Designing a minibinder against a DUF3368 domain-containing protein

The target, from a Candidatus Woesearchaeota archaeon: MAKVVVVNSSPIIAFGKIGRLEILSKLFSNIHISEQVYKEIIFKPNYAETIAVKKAVEEDNWVKVHKSREVTNLLGVGESSSLGLALKLKQPLIIDDKKAVFIANTLGIECHGTLYVILLALKKKIIMNKKEAIDVVNHLISNKLYLSSDVLSEFYAMLEKIKV

The starting minibinder: MSADEVRLAVIRLFLRFVNGEITDDELEDEFIRIIRENRDKFTLEEILELIKAIEKVVKKRGYDLSGYNLRIN

Co-folded model of the target and the binder:
Amino acid sequence: MAKVVVVNSSPIIAFGKIGRLEILSKLFSNIHISEQVYKEIIFKPNYAETIAVKKAVEEDNWVKVHKSREVTNLLGVGESSSLGLALKLKQPLIIDDKKAVFIANTLGIECHGTLYVILLALKKKIIMNKKEAIDVVNHLISNKLYLSSDVLSEFYAMLEKIKV
Amino acid sequence: MSADEVRLAVIRLFLRFVNGEITDDELEDEFIRIIRENRDKFTLEEILELIKAIEKVVKKRGYDLSGYNLRIN
Repeated sequence: MAKVVVVNSSPIIAFGKIGRLEILSKLFSNIHISEQVYKEIIFKPNYAETIAVKKAVEEDNWVKVHKSREVTNLLGVGESSSLGLALKLKQPLIIDDKKAVFIANTLGIECHGTLYVILLALKKKIIMNKKEAIDVVNHLISNKLYLSSDVLSEFYAMLEKIKV
Repeated sequence: MSADEVRLAVIRLFLRFVNGEITDDELEDEFIRIIRENRDKFTLEEILELIKAIEKVVKKRGYDLSGYNLRIN
């Protein structure tokens, strides 16, 4: 099933840092980011995640960059422009910020965090088994993705329910 | 419902929370439901103002907004 999503900086950087950006390209036919998100990513040009995302945008063309309105000062620039892009395109949003998720839910925008992407990848057999899913989460944590205890607890509860 | 009727429903919901009749999770879920069902009656800016209000209400009780979603349905 082909799916189109808007992605904020945190999820795309997180997968880039662990060398698993292909999870996004295998799950979603088109990935959209705001110019503000792209500028944030490429600000540090020599990091592995920066190189990977630039390649996805500039060479492989599976990440598309868009102008977007920053729709609220309640959020950071990346989150606000990602929400604005999701509203404009009427597409789901991948974002980790709690307040942004609350706003998106209130507006009726489908939205999910980075750990949802891992659960979906497991369900779609892009991540082959539960051990690999846990290893991916551990790599994300080791590479400074902040995950609260309640999010991790919900992830493990959902992981148990998936029959693979 | 009119926009004014929706705002009154939100105020009543906030009062129930302040009075201890519902939890912070119940407040948030019901707020989301009320606004989504009446989305067409508000501008984006009006919704963001209501979200600012609920944030203040939950913070007074020592909570933050619980905006993380791992639904796989």

The binder had 73 residues, so higher numbers always denote the target, and lower-numbered target residues are labelled as such. The site was largely helical. Binder helices 2 and 3 lay against a mostly hydrophobic stretch formed by Phe102, Ile103, Thr106 and Leu107, with polar contacts to Lys99 and Asn105. The binder's C-terminal loop reached a second patch around Tyr116, Leu119 and Phe155.

All structures and binding changes here were predicted by computation, not observed in experiments. Each mutant was made from the best design so far, called the template, and its edits were kept only if it improved on that template.

1. Ile72→Asp changed a loop residue that rested on Tyr116 and Leu119. The mutation was predicted to compromise affinity for the target. No reliable pose emerged, but a carboxylate was probably costly to place against these nonpolar side chains.

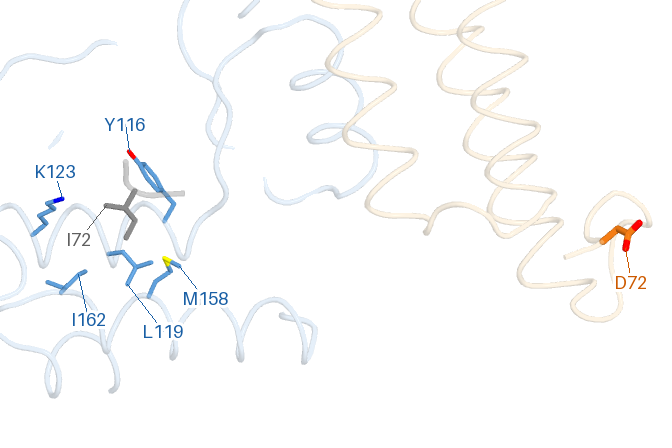
Ile72→Asp overlaid on the template's pose, with the old side chain gray, the new one orange, and target residues including Tyr116 and Leu119 blue. Only one of the repeated predictions is pictured each time, with dashes for its possible hydrogen bonds; the discussion ignores those that don't recur across predictions.

2. Glu28→Ile and Leu44→Phe altered both contact helices. Glu28 had touched Phe102, and Leu44 the target's Val71, Leu87 and Leu107. Together they made predicted binding far weaker. The binder could not be placed with confidence, and neither edit could be blamed alone.

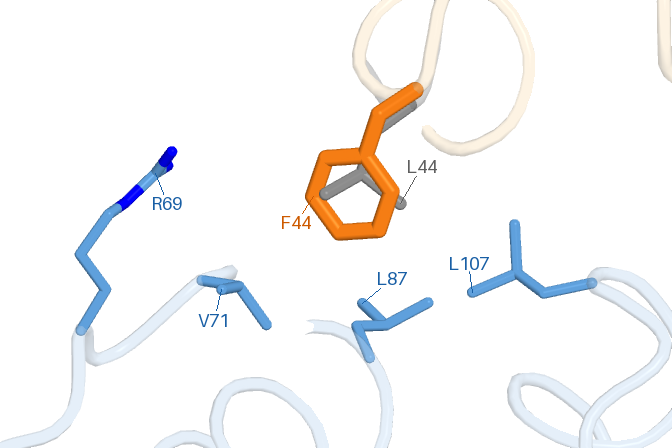
Leu44→Phe with target Val71, Leu87 and Leu107.

3. Ile47→Val trimmed a side chain lying on Leu107, while Asn69→Ser replaced one that grazed Cys111, His112 and Tyr116. With both introduced, the design became a tighter binder in the model, and the new template. Val47 still met Leu107, Ser69 had no stable partner, and Ile72 gained Met158. The smaller residues may have let the binder settle differently, though their contributions were not separated.

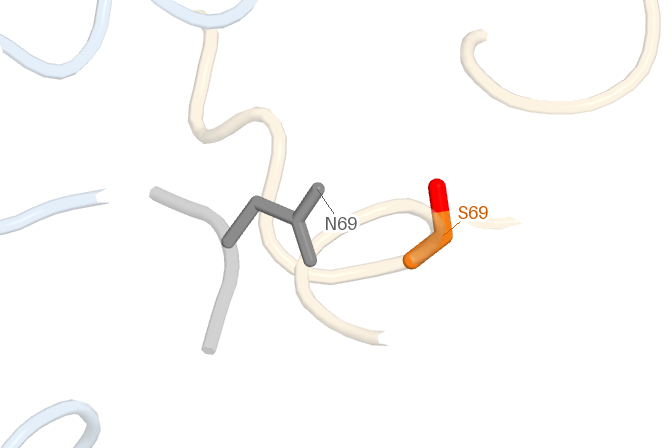
Asn69→Ser, with the old binder overlaid on the new pose.

4. Ile72→Ser replaced the side chain now touching Tyr116 and Met158. Once it was in the sequence, computed affinity was lower. Ser72 hydrogen-bonded to the backbone of Cys111 and Leu70 reached Met158, which apparently did not repay the lost packing in this template.

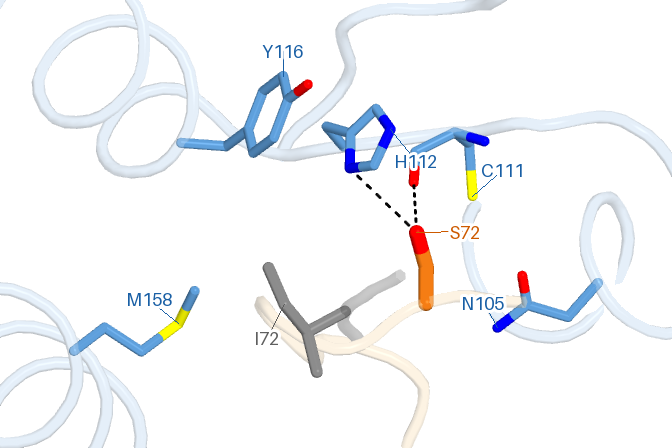
Ile72→Ser with target Cys111, Tyr116 and Met158.

5. Arg39→Gln and Arg71→Phe replaced one arginine lying against Leu107 and another forming a salt bridge with Glu154. The pair severely compromised predicted affinity. No dependable pose was found, so loss of the salt bridge was only one possible cause.

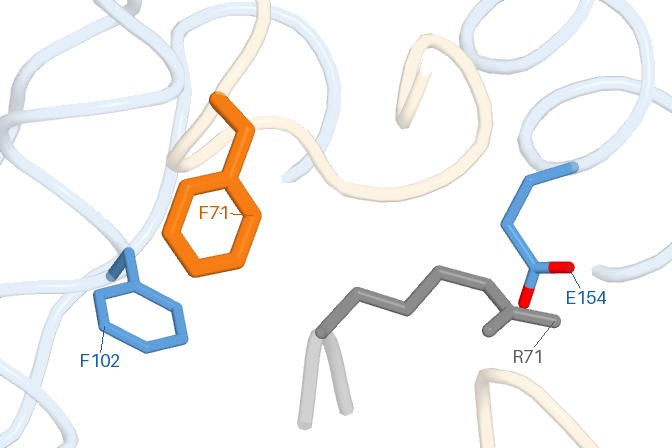
Arg71→Phe overlaid on the template's pose, with target Phe102 and Glu154.

6. Ile51→Met and Leu65→Phe changed two neighbours of Phe102. Ile51 had also touched Ile103 and Thr106, and Leu65 had touched Lys99. The edits made modelled binding weaker. Met51 traded Thr106 for Leu74 and Lys99, Phe65 kept only Phe102, and the binder shifted, drawing Glu28 and Ile32 off that ring. The new shapes seemed to fit less well around it.

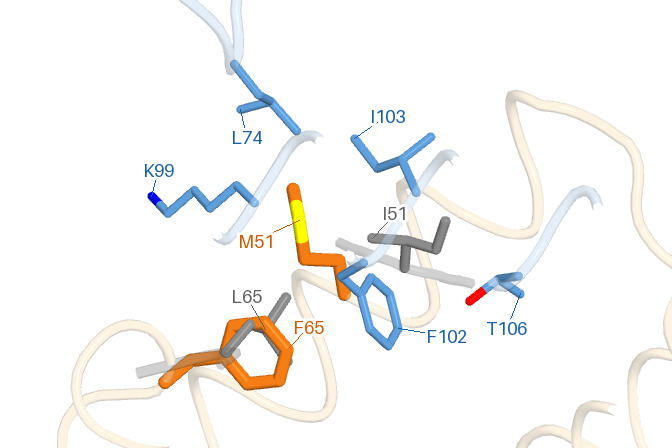
Ile51→Met and Leu65→Phe with target Leu74, Lys99 and Phe102.

7. Arg36→Ala and Arg39→Leu both fell in helix 2. Arg36 had hydrogen-bonded to the Asn105 backbone and touched Gly108, while Arg39 lay on Leu107. With these introduced, the design became a much weaker binder by prediction. Its placement was uncertain. Alanine has no side-chain hydrogen-bond donor, a plausible cost, although Arg39 was lost as well.

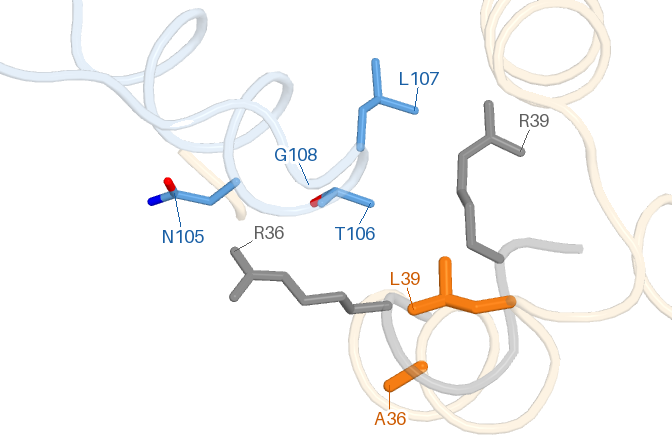
Arg36→Ala and Arg39→Leu with target Asn105, Leu107 and Gly108.

8. Glu28→Asp shortened a side chain resting on Phe102 while preserving its charge. With aspartate in the sequence, expected affinity was lower. Asp28 made no lasting contact, and the binder moved, with Ile32 leaving Phe102 and Asn105 as Asp40 and Phe42 met Thr106. Position 28 probably needed the extra methylene to reach the ring.

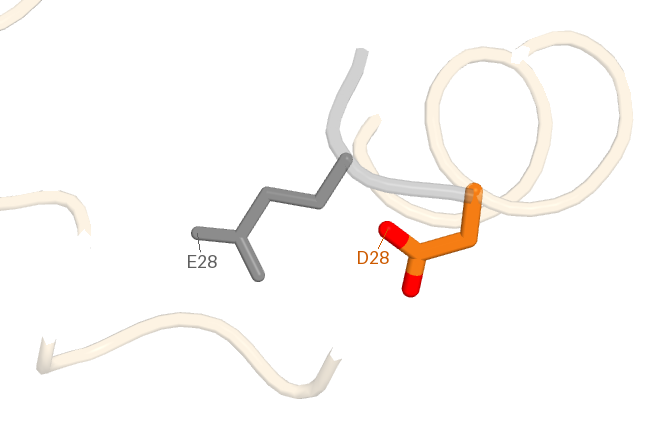
Glu28→Asp, with the old binder overlaid on the new pose.

9. Met1→Pro at the N-terminus and Leu15→Gln in helix 1 changed residues with no regular hold on the target. The mutations greatly boosted predicted affinity and were carried forward. Neither new residue engaged the target, although Gly67 gained a backbone hydrogen bond with Lys98 and Ile72 lost Met158. The contacts did not explain so large a gain, which may have arisen through the binder's own fold.

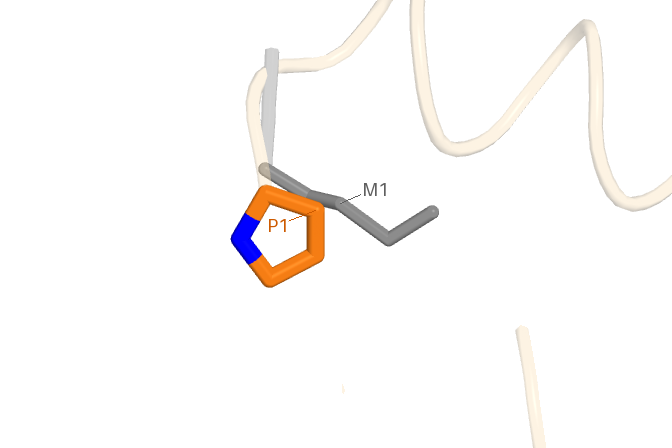
Met1→Pro, with no target residue near enough to draw.

10. Arg71→Phe was next made alone, in a template where the arginine only brushed His112, Tyr116 and Glu154. It made computed binding weaker. Phe71 found no stable partner, Ile72 left Tyr116 and Leu119, and the bond between Gly67 and Lys98 disappeared. Arginine may have helped position the loop despite its light contacts.

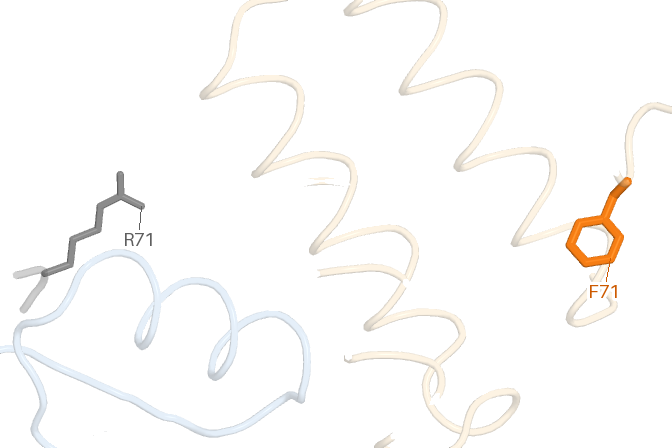
Arg71→Phe, with the old binder overlaid on the new pose.

11. Ile54→Phe and Leu65→Val altered two residues bordering Phe102, the second of which also touched Lys99. Once they were introduced, the design was predicted to be a weaker binder. Both still met Phe102, but Val65 touched Lys98 instead of Lys99, and Gly67 lost its bond to Lys98. Staying hydrophobic was apparently not enough when the shapes changed.

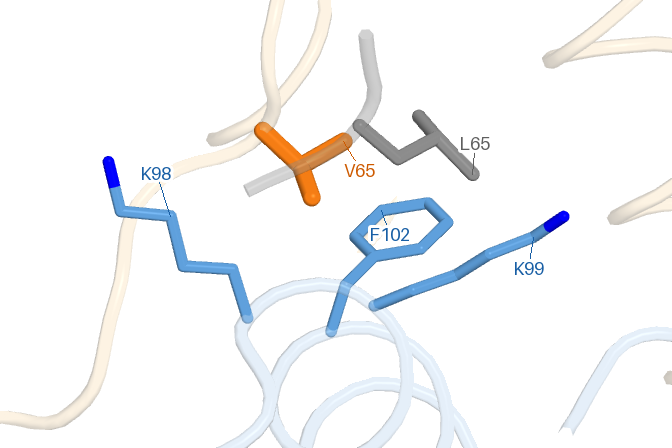
Leu65→Val with target Lys98, Lys99 and Phe102.

12. Glu28→Gln exchanged the acid beside Phe102 for an amide of the same length. With it in the sequence, modelled affinity was higher, and this mutant became the template. Gln28 kept the contact with Phe102. Taken with the aspartate result, this suggested that reach mattered and that a neutral group suited the aromatic ring better than a negative one.

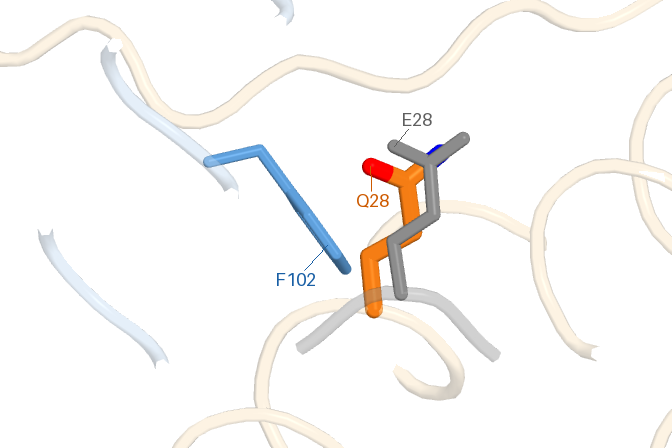
Glu28→Gln with target Phe102.

13. Val47→Trp enlarged a residue on Leu107, and Glu55→Asp shortened the salt-bridge partner of Lys99. The pair was predicted to compromise affinity. Trp47 touched Thr106 and Leu107, while Asp55 gave up the bridge and lay against Leu74. The binder shifted, taking Gln28 and Ile32 off Phe102. Added bulk, the lost bridge or both could have been responsible.

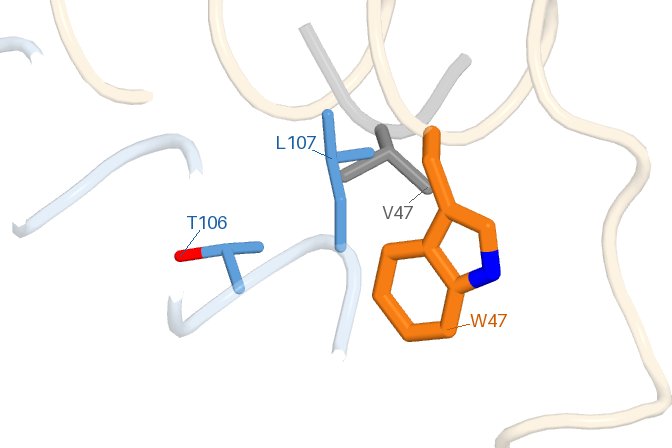
Val47→Trp with target Thr106 and Leu107.

14. Ala9→Met changed a helix 1 residue outside the interface, and Ile72→Gln one touching Tyr116, Leu119, Leu120 and Lys123. They made predicted binding essentially no different. Neither new side chain held the target, but Ile51 gained Leu74, Ser69 gained Val101 and Leu70 traded Leu119 for Met158. Such adjustments may have offset the missing isoleucine, though the contacts did not clearly explain why aspartate and serine had fared worse in earlier templates.

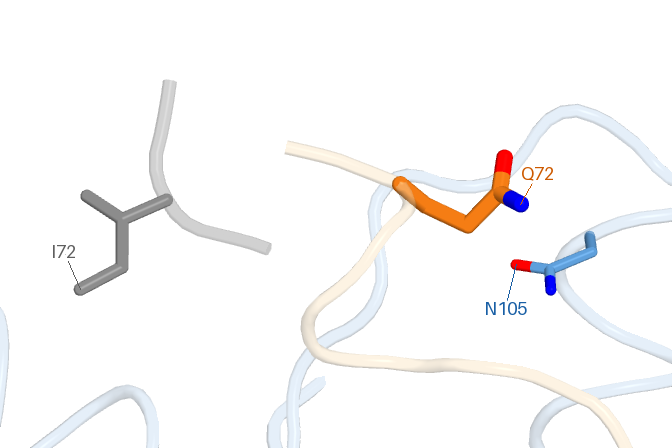
Ile72→Gln near target Asn105, with the old binder overlaid on the new pose.

15. Ile32→Met replaced a residue lying on Phe102 and Asn105, and Arg71→Val one that skimmed His112, Tyr116, Glu154 and Met158. With both introduced, the design became a far weaker binder in the model. Met32 lost its hold and Val71 merely grazed Glu154. In the shifted pose, Gln28 left Phe102 and Arg36 lost its hydrogen bond, suggesting that helix 2 had been unseated.

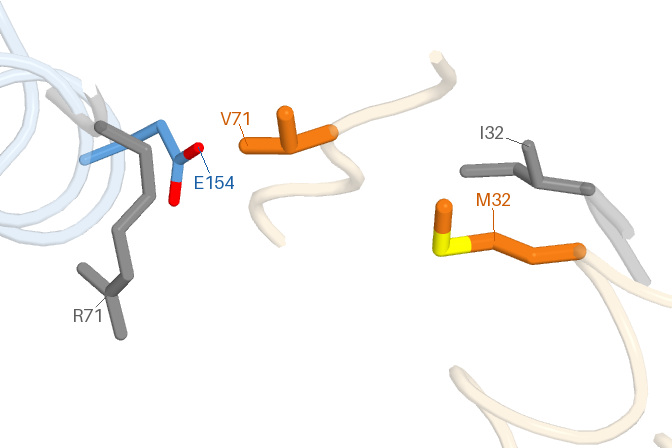
Arg71→Val and Ile32→Met with target Glu154, the old binder overlaid on the new pose.

16. Lys52→Val changed a neighbour of Leu74, and Gly67→Ser a residue whose backbone hydrogen-bonded to Asn105. Once they were in the sequence, expected affinity was about unchanged, so the template stayed. Val52 retained Leu74, while Ser67 touched Val101 and Phe102 and hydrogen-bonded to Asn105. Each seemed to fill its predecessor's role, and the added contacts brought no net gain.

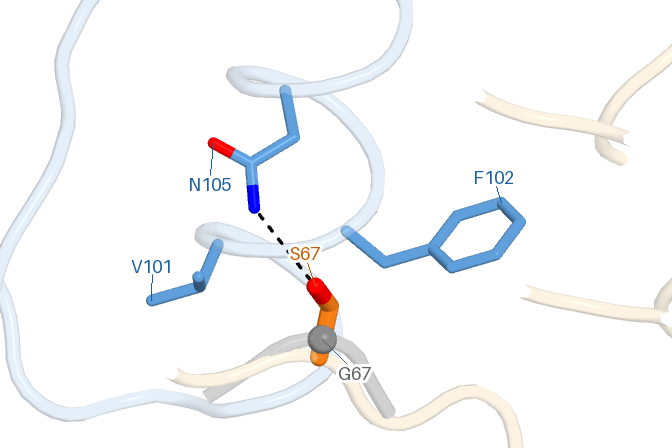
Gly67→Ser with target Val101, Phe102 and Asn105.

17. Val47→Ala cut the side chain on Leu107 down to a methyl group. The mutation sharply compromised computed affinity. Ala47 still touched Leu107, but the binder moved, separating Gln28 and Ile32 from Phe102 and breaking the Arg36 hydrogen bond. Valine probably acted as a spacer that held the helices in register with the target.

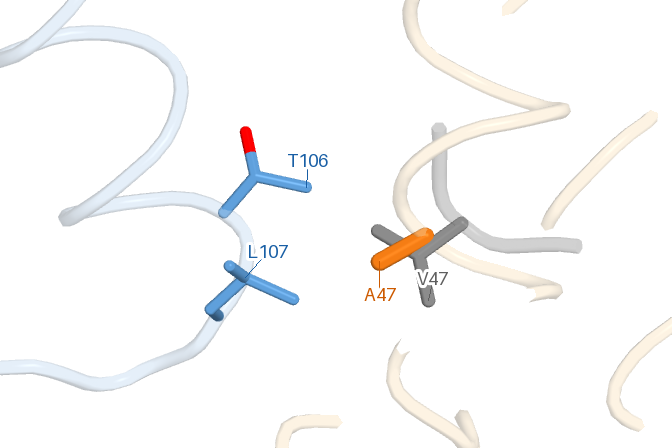
Val47→Ala with target Thr106 and Leu107.

18. Ile35→Glu altered a contact with Thr106, and Leu70→Tyr a residue nestled among Leu115, Tyr116, Leu119, Glu154 and Phe155. They made predicted binding much weaker. No trustworthy pose remained. Burying a charge or crowding the leucine's pocket could each have contributed.

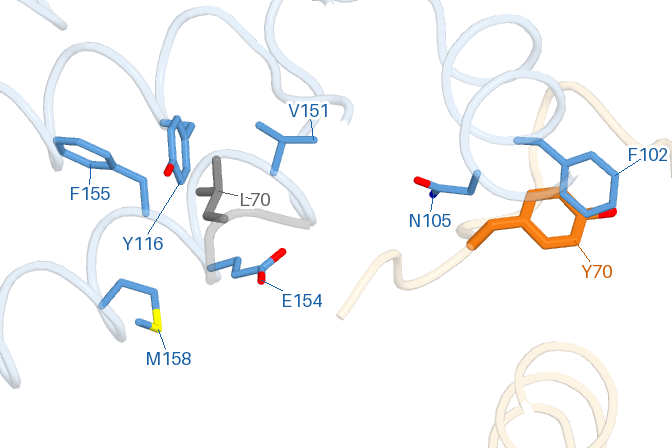
Leu70→Tyr overlaid on the template's pose, with target Tyr116, Glu154 and Phe155.

19. Ile51→Phe replaced a residue against Phe102, Ile103 and Thr106, and Gly67→His the glycine bonded to Asn105. With both introduced, the design was expected to be a far weaker binder. Phe51 exchanged Thr106 for Lys99, His67 had no settled contact, and Gln28 and Ile32 again slid off Phe102. One or both larger side chains probably displaced the binder.

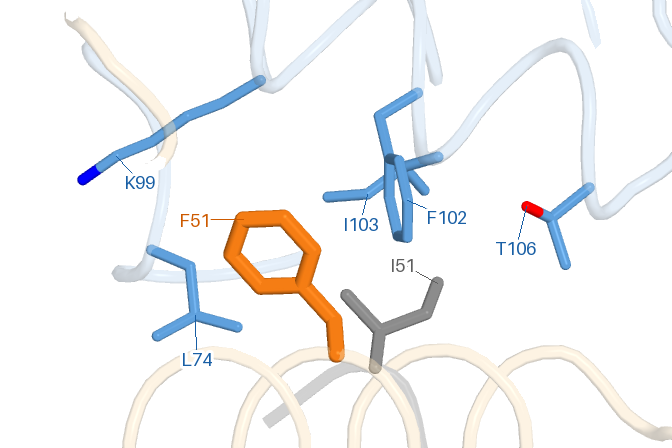
Ile51→Phe with target Lys99, Phe102, Ile103 and Thr106.

The best design was mutant 12, which carried Met1→Pro, Leu15→Gln, Glu28→Gln, Ile47→Val and Asn69→Ser. It had a confidently modelled interface and was predicted to bind far better than the start.

Its sequence: PSADEVRLAVIRLFQRFVNGEITDDELQDEFIRIIRENRDKFTLEEVLELIKAIEKVVKKRGYDLSGYSLRIN

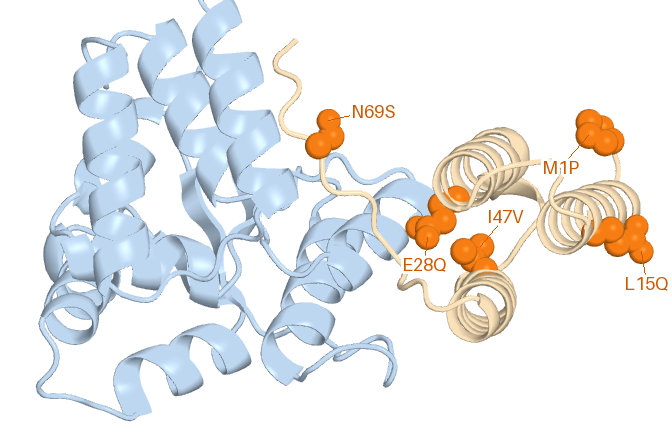
The final complex, with the target pale blue, the binder pale orange and the side chains that differ from the start as orange spheres.

Overall, the predictions favored a binder that surrounded target Phe102 with Gln28, Phe31, Ile32, Ile51, Ile54 and Leu65. Position 28 did best with a neutral side chain long enough to reach the ring, and position 47 with a modest branched one against Leu107. Around this core, the favored design kept Ile35 on Thr106, Leu44 on Leu87 and Leu107, Arg36 bonded to the Asn105 backbone, and Glu55 paired with Lys99, although these positions were only edited in pairs. In the loop, Leu70 filled the second patch, arginine was preferred to phenylalanine at 71, and isoleucine to aspartate or serine at 72, where glutamine was tolerated alongside Met9. Away from the interface, Pro1 and Gln15 were strongly favored as a pair. The predictions argued against aspartate at 28, alanine at 47, and the combinations that put larger aromatics in place of aliphatic contacts. The recurring warning sign was a shift that pulled helix 2 away from Phe102.